Designing a nanobody against ribosomal protein bS20

The target is small ribosomal subunit protein bS20: MANSASSRKRARQAVKRNKHNSQIRAKVRTFIKKVTYALEAGNKEQAQNCFTIMQKMLDQAVNKGLIHKNQAARKKSRLNSQIKAL

The starting binder is a nanobody: EVQLVESGGGLVKPGGSLRLSCAASGFTFSDYAMAWFRQAPGKEREFVSAIDWDSFPYNARSVKGRFTISRDNAKNSLYLQMNSLRAEDTAVYYCAAADKDTERITVRAMDYWGQGTLVTVSS

The site is a mostly helical stretch of the target, running roughly from Thr30 to Gln46. It offers positive charges at Lys33 and Lys34, an aromatic ring at Tyr37, small nonpolar side chains at Ala38 and Ala41, and a negative charge at Glu40. The nanobody meets it mainly through the binding loops CDR2 and CDR3. Residues are numbered sequentially along each chain, without an antibody numbering scheme.

Every structure and every effect on binding here is computed, not measured. Each mutant alters the binder and is compared with the working design, meaning the best sequence so far.

Problem: Would Asp52 to Trp hurt the binder's grip on the target?

Solution: Yes, it is predicted to weaken binding. Asp52, in CDR2, forms a salt bridge with target Lys34. Tryptophan replaces that charge with a bulky neutral ring, and the mutant cannot be placed reliably on the target. Losing the charge pair is a plausible cause, and Asp52 stays.

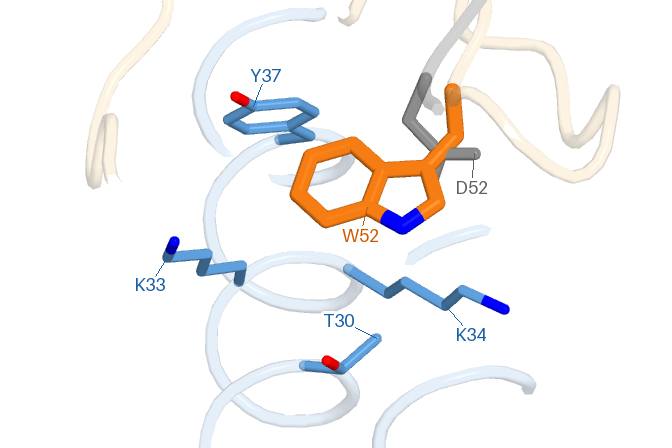
Asp52 to Trp, with the old side chain in gray, the new one in orange, and target Thr30, Lys33, Lys34 and Tyr37 in blue. Here and below, any dashes link polar atoms that lie close in one sampled model; the text counts only contacts that most of the models share.

Problem: Is the Asp54 to Met mutant worth pursuing for binding?

Solution: No, it is expected to bind worse. Asp54, also in CDR2, likewise pairs with target Lys34. Methionine cannot form a salt bridge, and the mutant's position on the target is uncertain. This lysine seems to favor acidic neighbors.

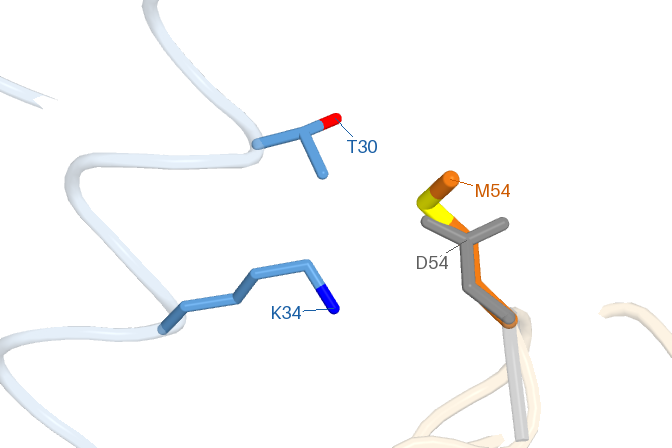
Asp54 to Met, beside target Thr30 and Lys34.

Problem: Would Tyr58 to Glu likely compromise the binder's hold?

Solution: Yes, the predicted hold is weaker. Tyr58 of CDR2 lies against target Lys34, Tyr37, Ala38 and Gln46. No dependable complex emerges with glutamate, which probably suits this partly nonpolar patch poorly because burying a charge is costly.

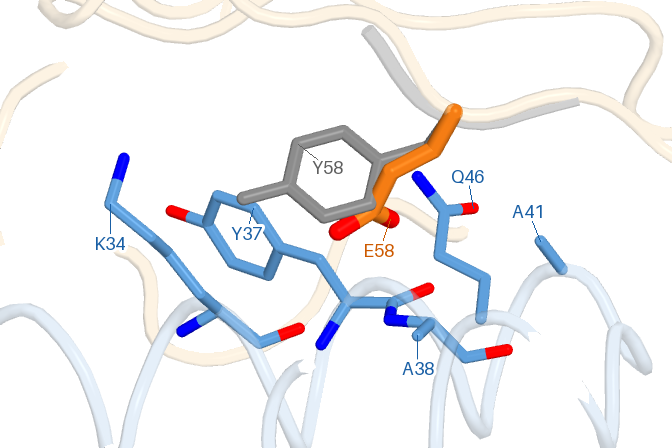
Tyr58 to Glu, laid onto the working design's pose near target Lys34, Tyr37, Ala38 and Gln46.

Problem: Would Tyr58 to Asp hurt the grip?

Solution: Yes, computed binding weakens. Aspartate carries the same charge as glutamate and reaches even less of the surface that the ring covers. The mutant's placement is too uncertain to show new contacts.

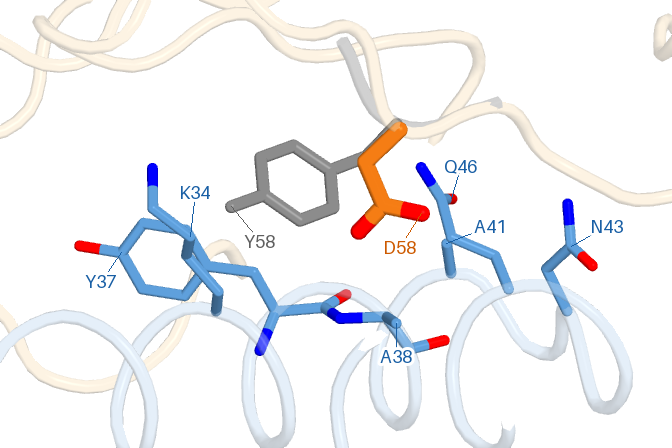
Tyr58 to Asp, overlaid on the working design's pose beside target Tyr37, Ala38 and Gln46.

Problem: Is Tyr58 to Leu worth pursuing?

Solution: No, it is predicted to bind worse, and its fit to the target is unresolved. Leucine is nonpolar but lacks a broad, flat face, so hydrophobicity alone appears insufficient against target Tyr37 and Ala38. The working design is still the starting sequence.

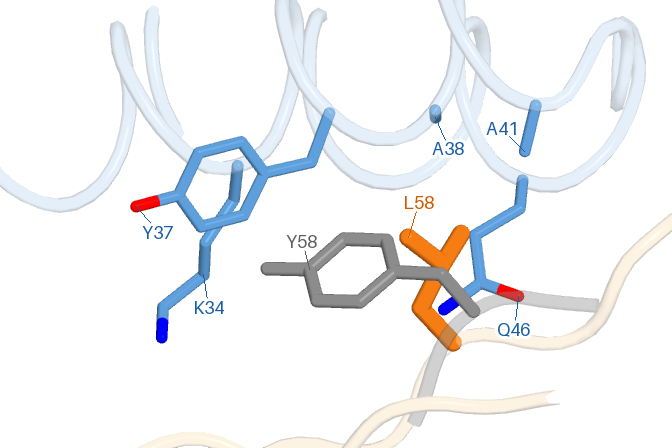
Tyr58 to Leu, among target Lys34, Tyr37, Ala38 and Gln46.

Problem: Would Phe56 to Thr likely compromise the hold?

Solution: Unlikely; the hold is predicted to tighten. Phe56, in CDR2, rests on target Gln46 and Cys50, whereas threonine only grazes target Lys34 and Gln46. Binder Arg104 also loses its packing against target Glu40. These losses do not explain the gain, though a small polar side chain may sit more comfortably beside lysine and glutamine. Thr56 joins the working design.

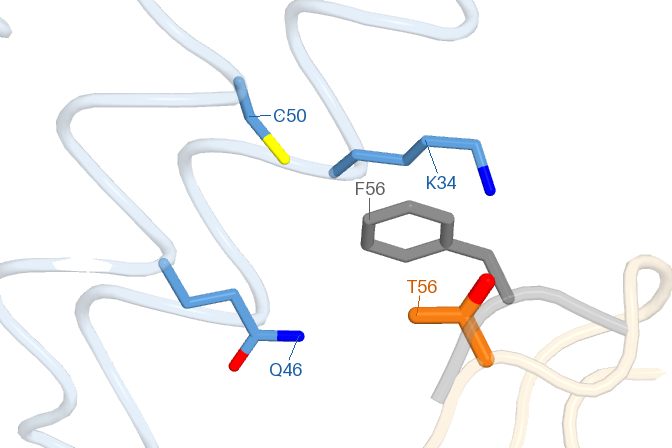
Phe56 to Thr, with target Lys34, Gln46 and Cys50.

Problem: Would Glu103 to Trp together with Ile105 to His hurt the grip?

Solution: Yes, predicted binding falls sharply. In CDR3, Glu103 only brushes target Lys33, Thr36 and Tyr37, while Ile105 presses against that tyrosine. The mutant adds bulk at one position and polarity at the other, and yields no trustworthy complex. Neither mutation can be blamed alone.

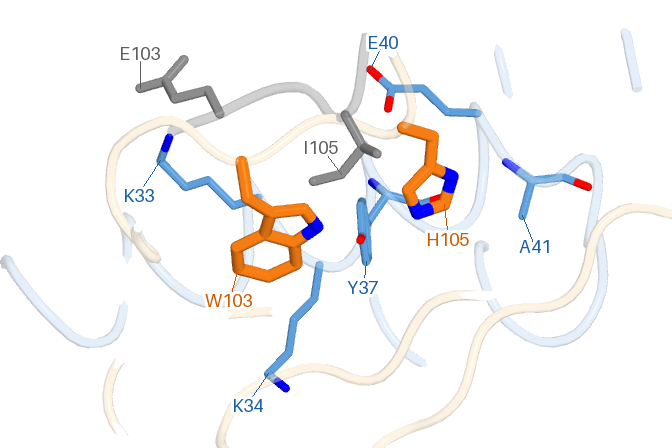
Glu103 to Trp and Ile105 to His, near target Lys33, Tyr37 and Glu40.

Problem: Is Ile105 to Phe worth pursuing?

Solution: No, it is expected to bind far worse. Phenylalanine might seem a natural partner for target Tyr37, yet the mutant has no well-defined binding position. The space that isoleucine fills may not accept a larger, rigid ring.

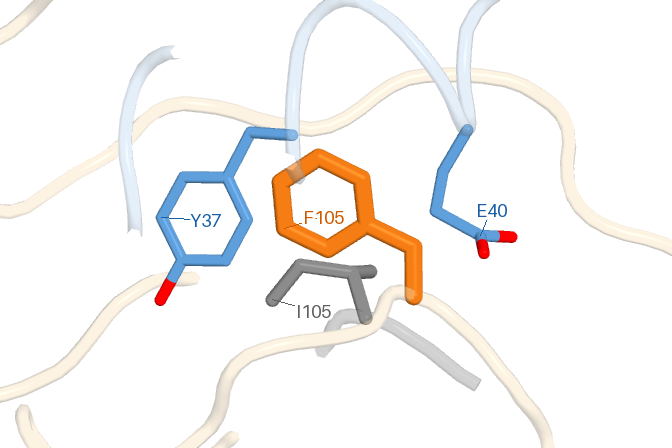
Ile105 to Phe, beside target Tyr37 and Glu40.

Problem: Would Tyr58 to Phe likely compromise the hold?

Solution: Yes, the modelled hold loosens. Phenylalanine keeps the ring's contacts with target Tyr37, Ala38 and Gln46, but binder Asp52 no longer rests against target Tyr37. Only the hydroxyl is removed, so it seems to contribute, perhaps by helping to position the loop.

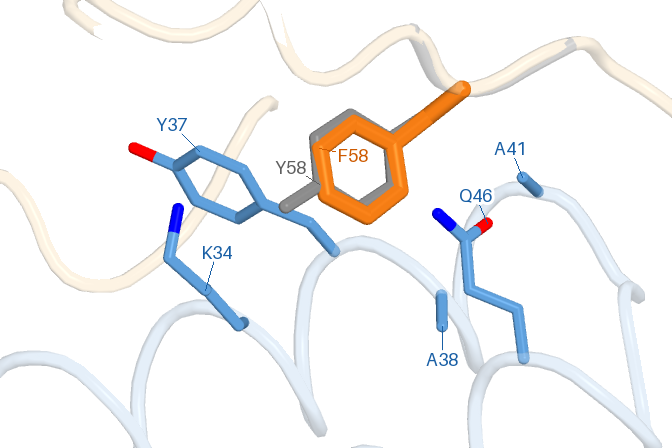
Tyr58 to Phe, with target Lys34, Tyr37, Ala38 and Gln46.

Problem: Would Tyr58 to Val hurt the grip?

Solution: Yes, it is predicted to weaken binding greatly. Valine is probably too short to span target Tyr37, Ala38 and Gln46 as tyrosine does, although the complex is too uncertain to confirm this.

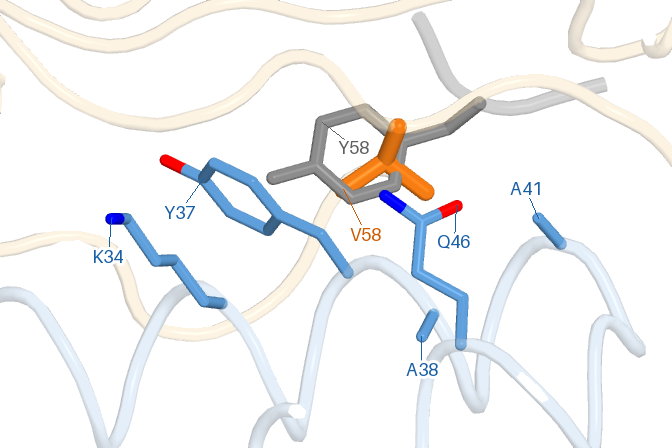
Tyr58 to Val, near target Tyr37, Ala38, Ala41 and Gln46.

Problem: Is Ile105 to Met worth pursuing?

Solution: No, its computed binding is worse. Methionine keeps the contact with target Tyr37 and adds a backbone hydrogen bond to target Glu40, against which binder Arg104 packs once more. The contacts do not account for the decline. One possibility is that flexible methionine costs more to hold still than branched isoleucine.

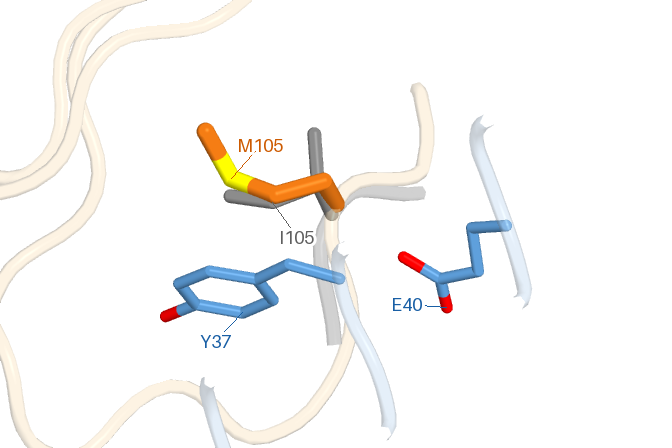
Ile105 to Met, with target Tyr37 and Glu40.

Problem: Would Asp54 to Glu likely compromise the hold?

Solution: Unlikely; the predicted hold becomes much tighter. Both acids form a salt bridge with target Lys34, so the type of contact is unchanged. Glutamate is longer by a methylene group, which may let it meet the lysine with better geometry. The working design now carries Glu54 and Thr56.

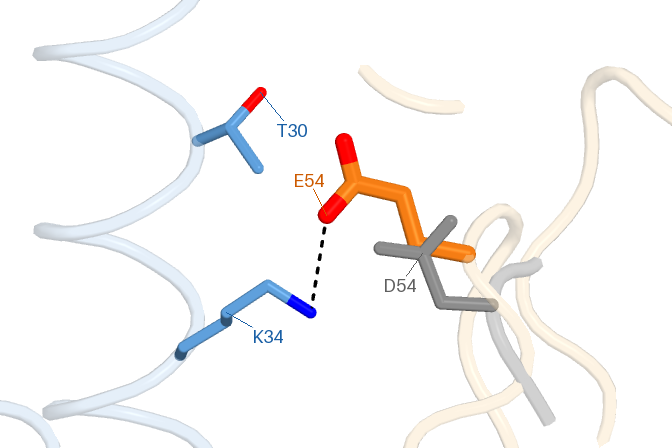
Asp54 to Glu, beside target Thr30 and Lys34.

Problem: With Glu54 in place, would Tyr58 to Val hurt the grip?

Solution: Yes, binding is again predicted to be far weaker. Valine contacts target Tyr37, Ala38 and Gln46 but loses the tyrosine's contact with target Lys34. A salt bridge gained between binder Lys64 and target Glu45 apparently cannot make up for the missing ring.

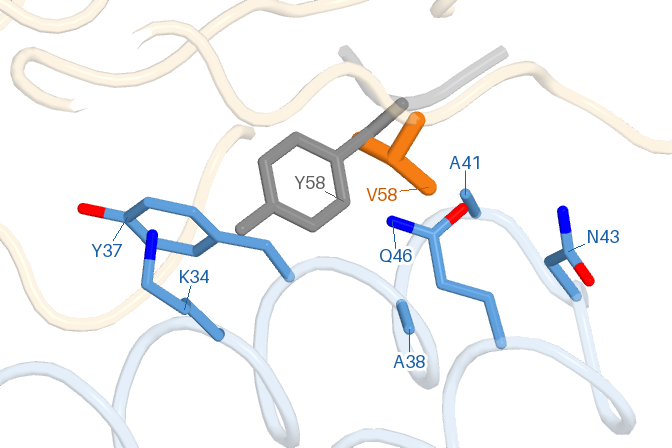
Tyr58 to Val, among target Lys34, Tyr37, Ala38 and Gln46.

Problem: Is Thr102 to Ile worth pursuing?

Solution: No, it is expected to bind far worse. This CDR3 position makes a backbone hydrogen bond to target Tyr37 with either side chain, so the contacts leave the drop unexplained. Threonine's smaller size or its hydroxyl may help the loop keep its shape.

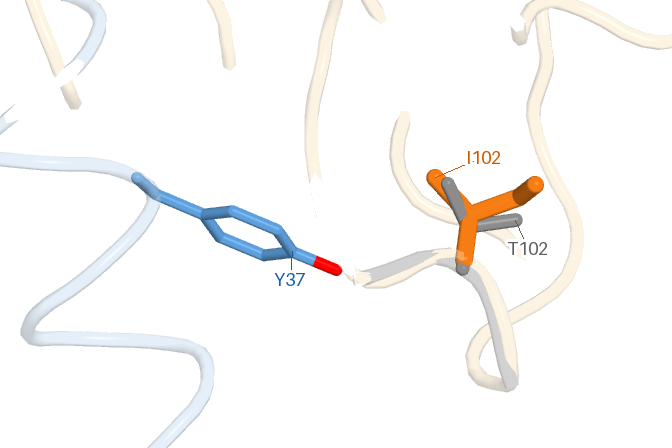
Thr102 to Ile, next to target Tyr37.

Problem: Would Lys100 to Glu together with Ile105 to Asn likely compromise the hold?

Solution: Yes, and the predicted loss is large. In CDR3, Lys100 makes a backbone hydrogen bond to target Lys33, and Ile105 leans on target Tyr37. The mutant reverses a charge and makes a nonpolar side chain polar. No reliable arrangement is found, and the two effects cannot be separated.

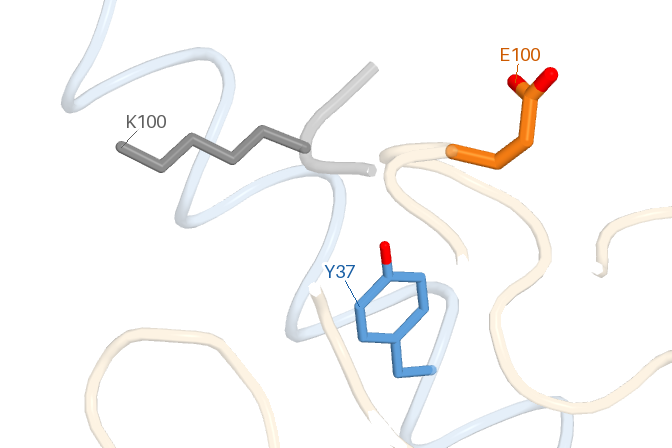
Lys100 to Glu, laid onto the working design's pose near target Tyr37.

Problem: Would Tyr58 to Ala hurt the grip?

Solution: Yes, modelled binding is much weaker. A methyl group presumably leaves a gap where the ring meets target Lys34, Tyr37, Ala38 and Gln46, and the mutant cannot be positioned with any certainty. Tyr58 stays.

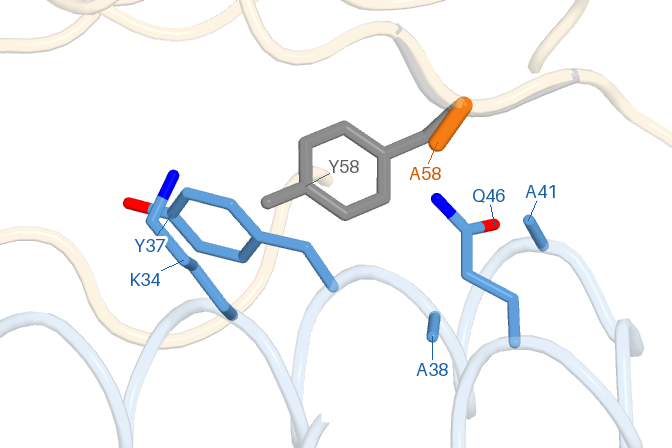
Tyr58 to Ala, overlaid on the working design's pose with target Lys34, Tyr37, Ala38 and Gln46.

Problem: Is Ala33 to Val together with Arg104 to His worth pursuing?

Solution: Yes, it is predicted to bind better. Binder Ala33, in CDR1, has no lasting contact with the target, while valine reaches target Tyr37. In CDR3, histidine trades the arginine's salt bridge with target Glu40 for a hydrogen bond and still lies against that residue. Binder Thr102 gains packing against target Tyr37 as binder Asp52 loses it. A closer fit around the tyrosine may help, but neither mutation is tested alone. Both enter the working design.

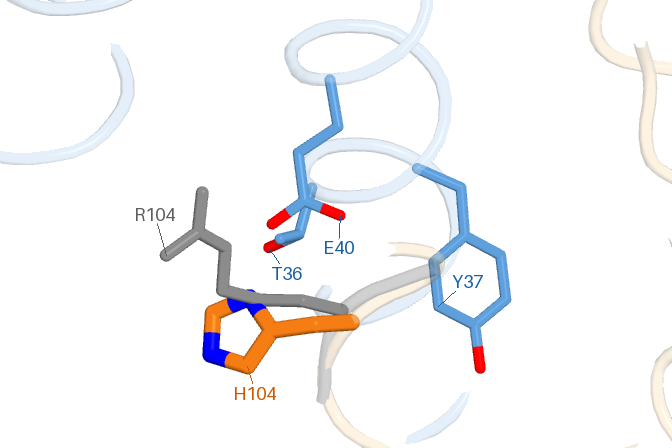
Arg104 to His, with target Thr36, Tyr37 and Glu40.

Problem: Would Asn59 to Tyr likely compromise the hold?

Solution: Unlikely; the predicted hold stays about the same. In the working design, Asn59 of CDR2 only skims target Ala41, and tyrosine does likewise. The larger ring seems to find nothing more to engage, and Asn59 is kept.

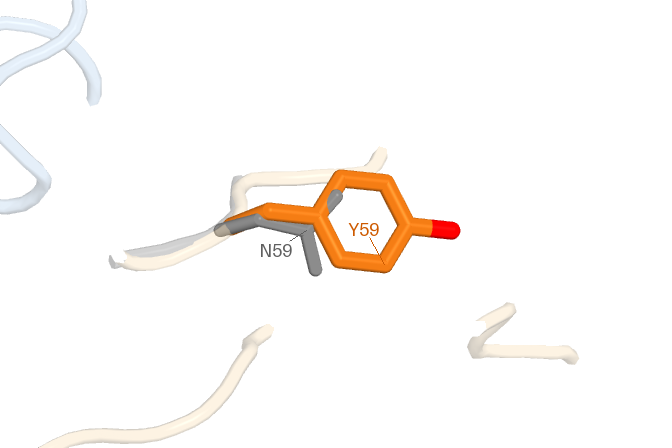
Asn59 to Tyr, with no target residue close enough to be drawn.

Problem: Would Val33 to Met hurt the grip?

Solution: No, binding is expected to hold steady. Either side chain contacts target Tyr37. Binder Ile105 gains contact with target Ala41 while binder Thr102 loses its packing against target Tyr37, changes that may offset each other. Val33 remains.

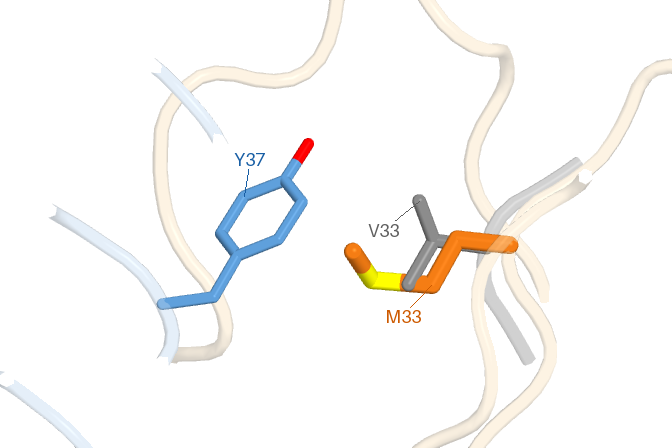
Val33 to Met, next to target Tyr37.

The best design overall combines Ala33 to Val, Asp54 to Glu, Phe56 to Thr and Arg104 to His. It is predicted to bind far better than the start, and its interface is modelled with confidence.

Its sequence is: EVQLVESGGGLVKPGGSLRLSCAASGFTFSDYVMAWFRQAPGKEREFVSAIDWESTPYNARSVKGRFTISRDNAKNSLYLQMNSLRAEDTAVYYCAAADKDTEHITVRAMDYWGQGTLVTVSS

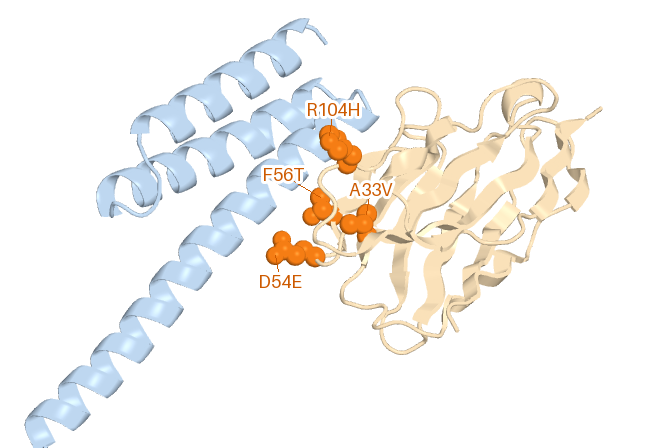
The whole final complex, with the target in pale blue, the binder in pale orange and the side chains that differ from the start as orange spheres.

The predictions favor a binder that surrounds target Lys34 with acidic and small polar side chains. Binder Asp52 and Glu54 form salt bridges with it, the longer acid being strongly preferred at 54, and Thr56 hydrogen-bonds to it in the final complex. They also favor close packing around target Tyr37, supplied by binder Val33, Trp53, Tyr58, Thr102 and Ile105. Tyrosine at 58 and isoleucine at 105 outperform every replacement tried, while position 33 accepts methionine about as well as valine.

Target Glu40 is met by binder Ile105 and by the hydrogen-bonding His104, which is favored at least in company with Val33. Binder Phe47, Pro57, Arg61 and Lys100 complete the interface at target Ala41, Gln46, Gly42 and Lys33 respectively, though none is tested alone.

The predictions argue against swapping the acids at binder positions 52 and 54 for large nonpolar residues, shrinking or charging Tyr58, putting isoleucine at 102, or placing an aromatic ring or methionine at 105.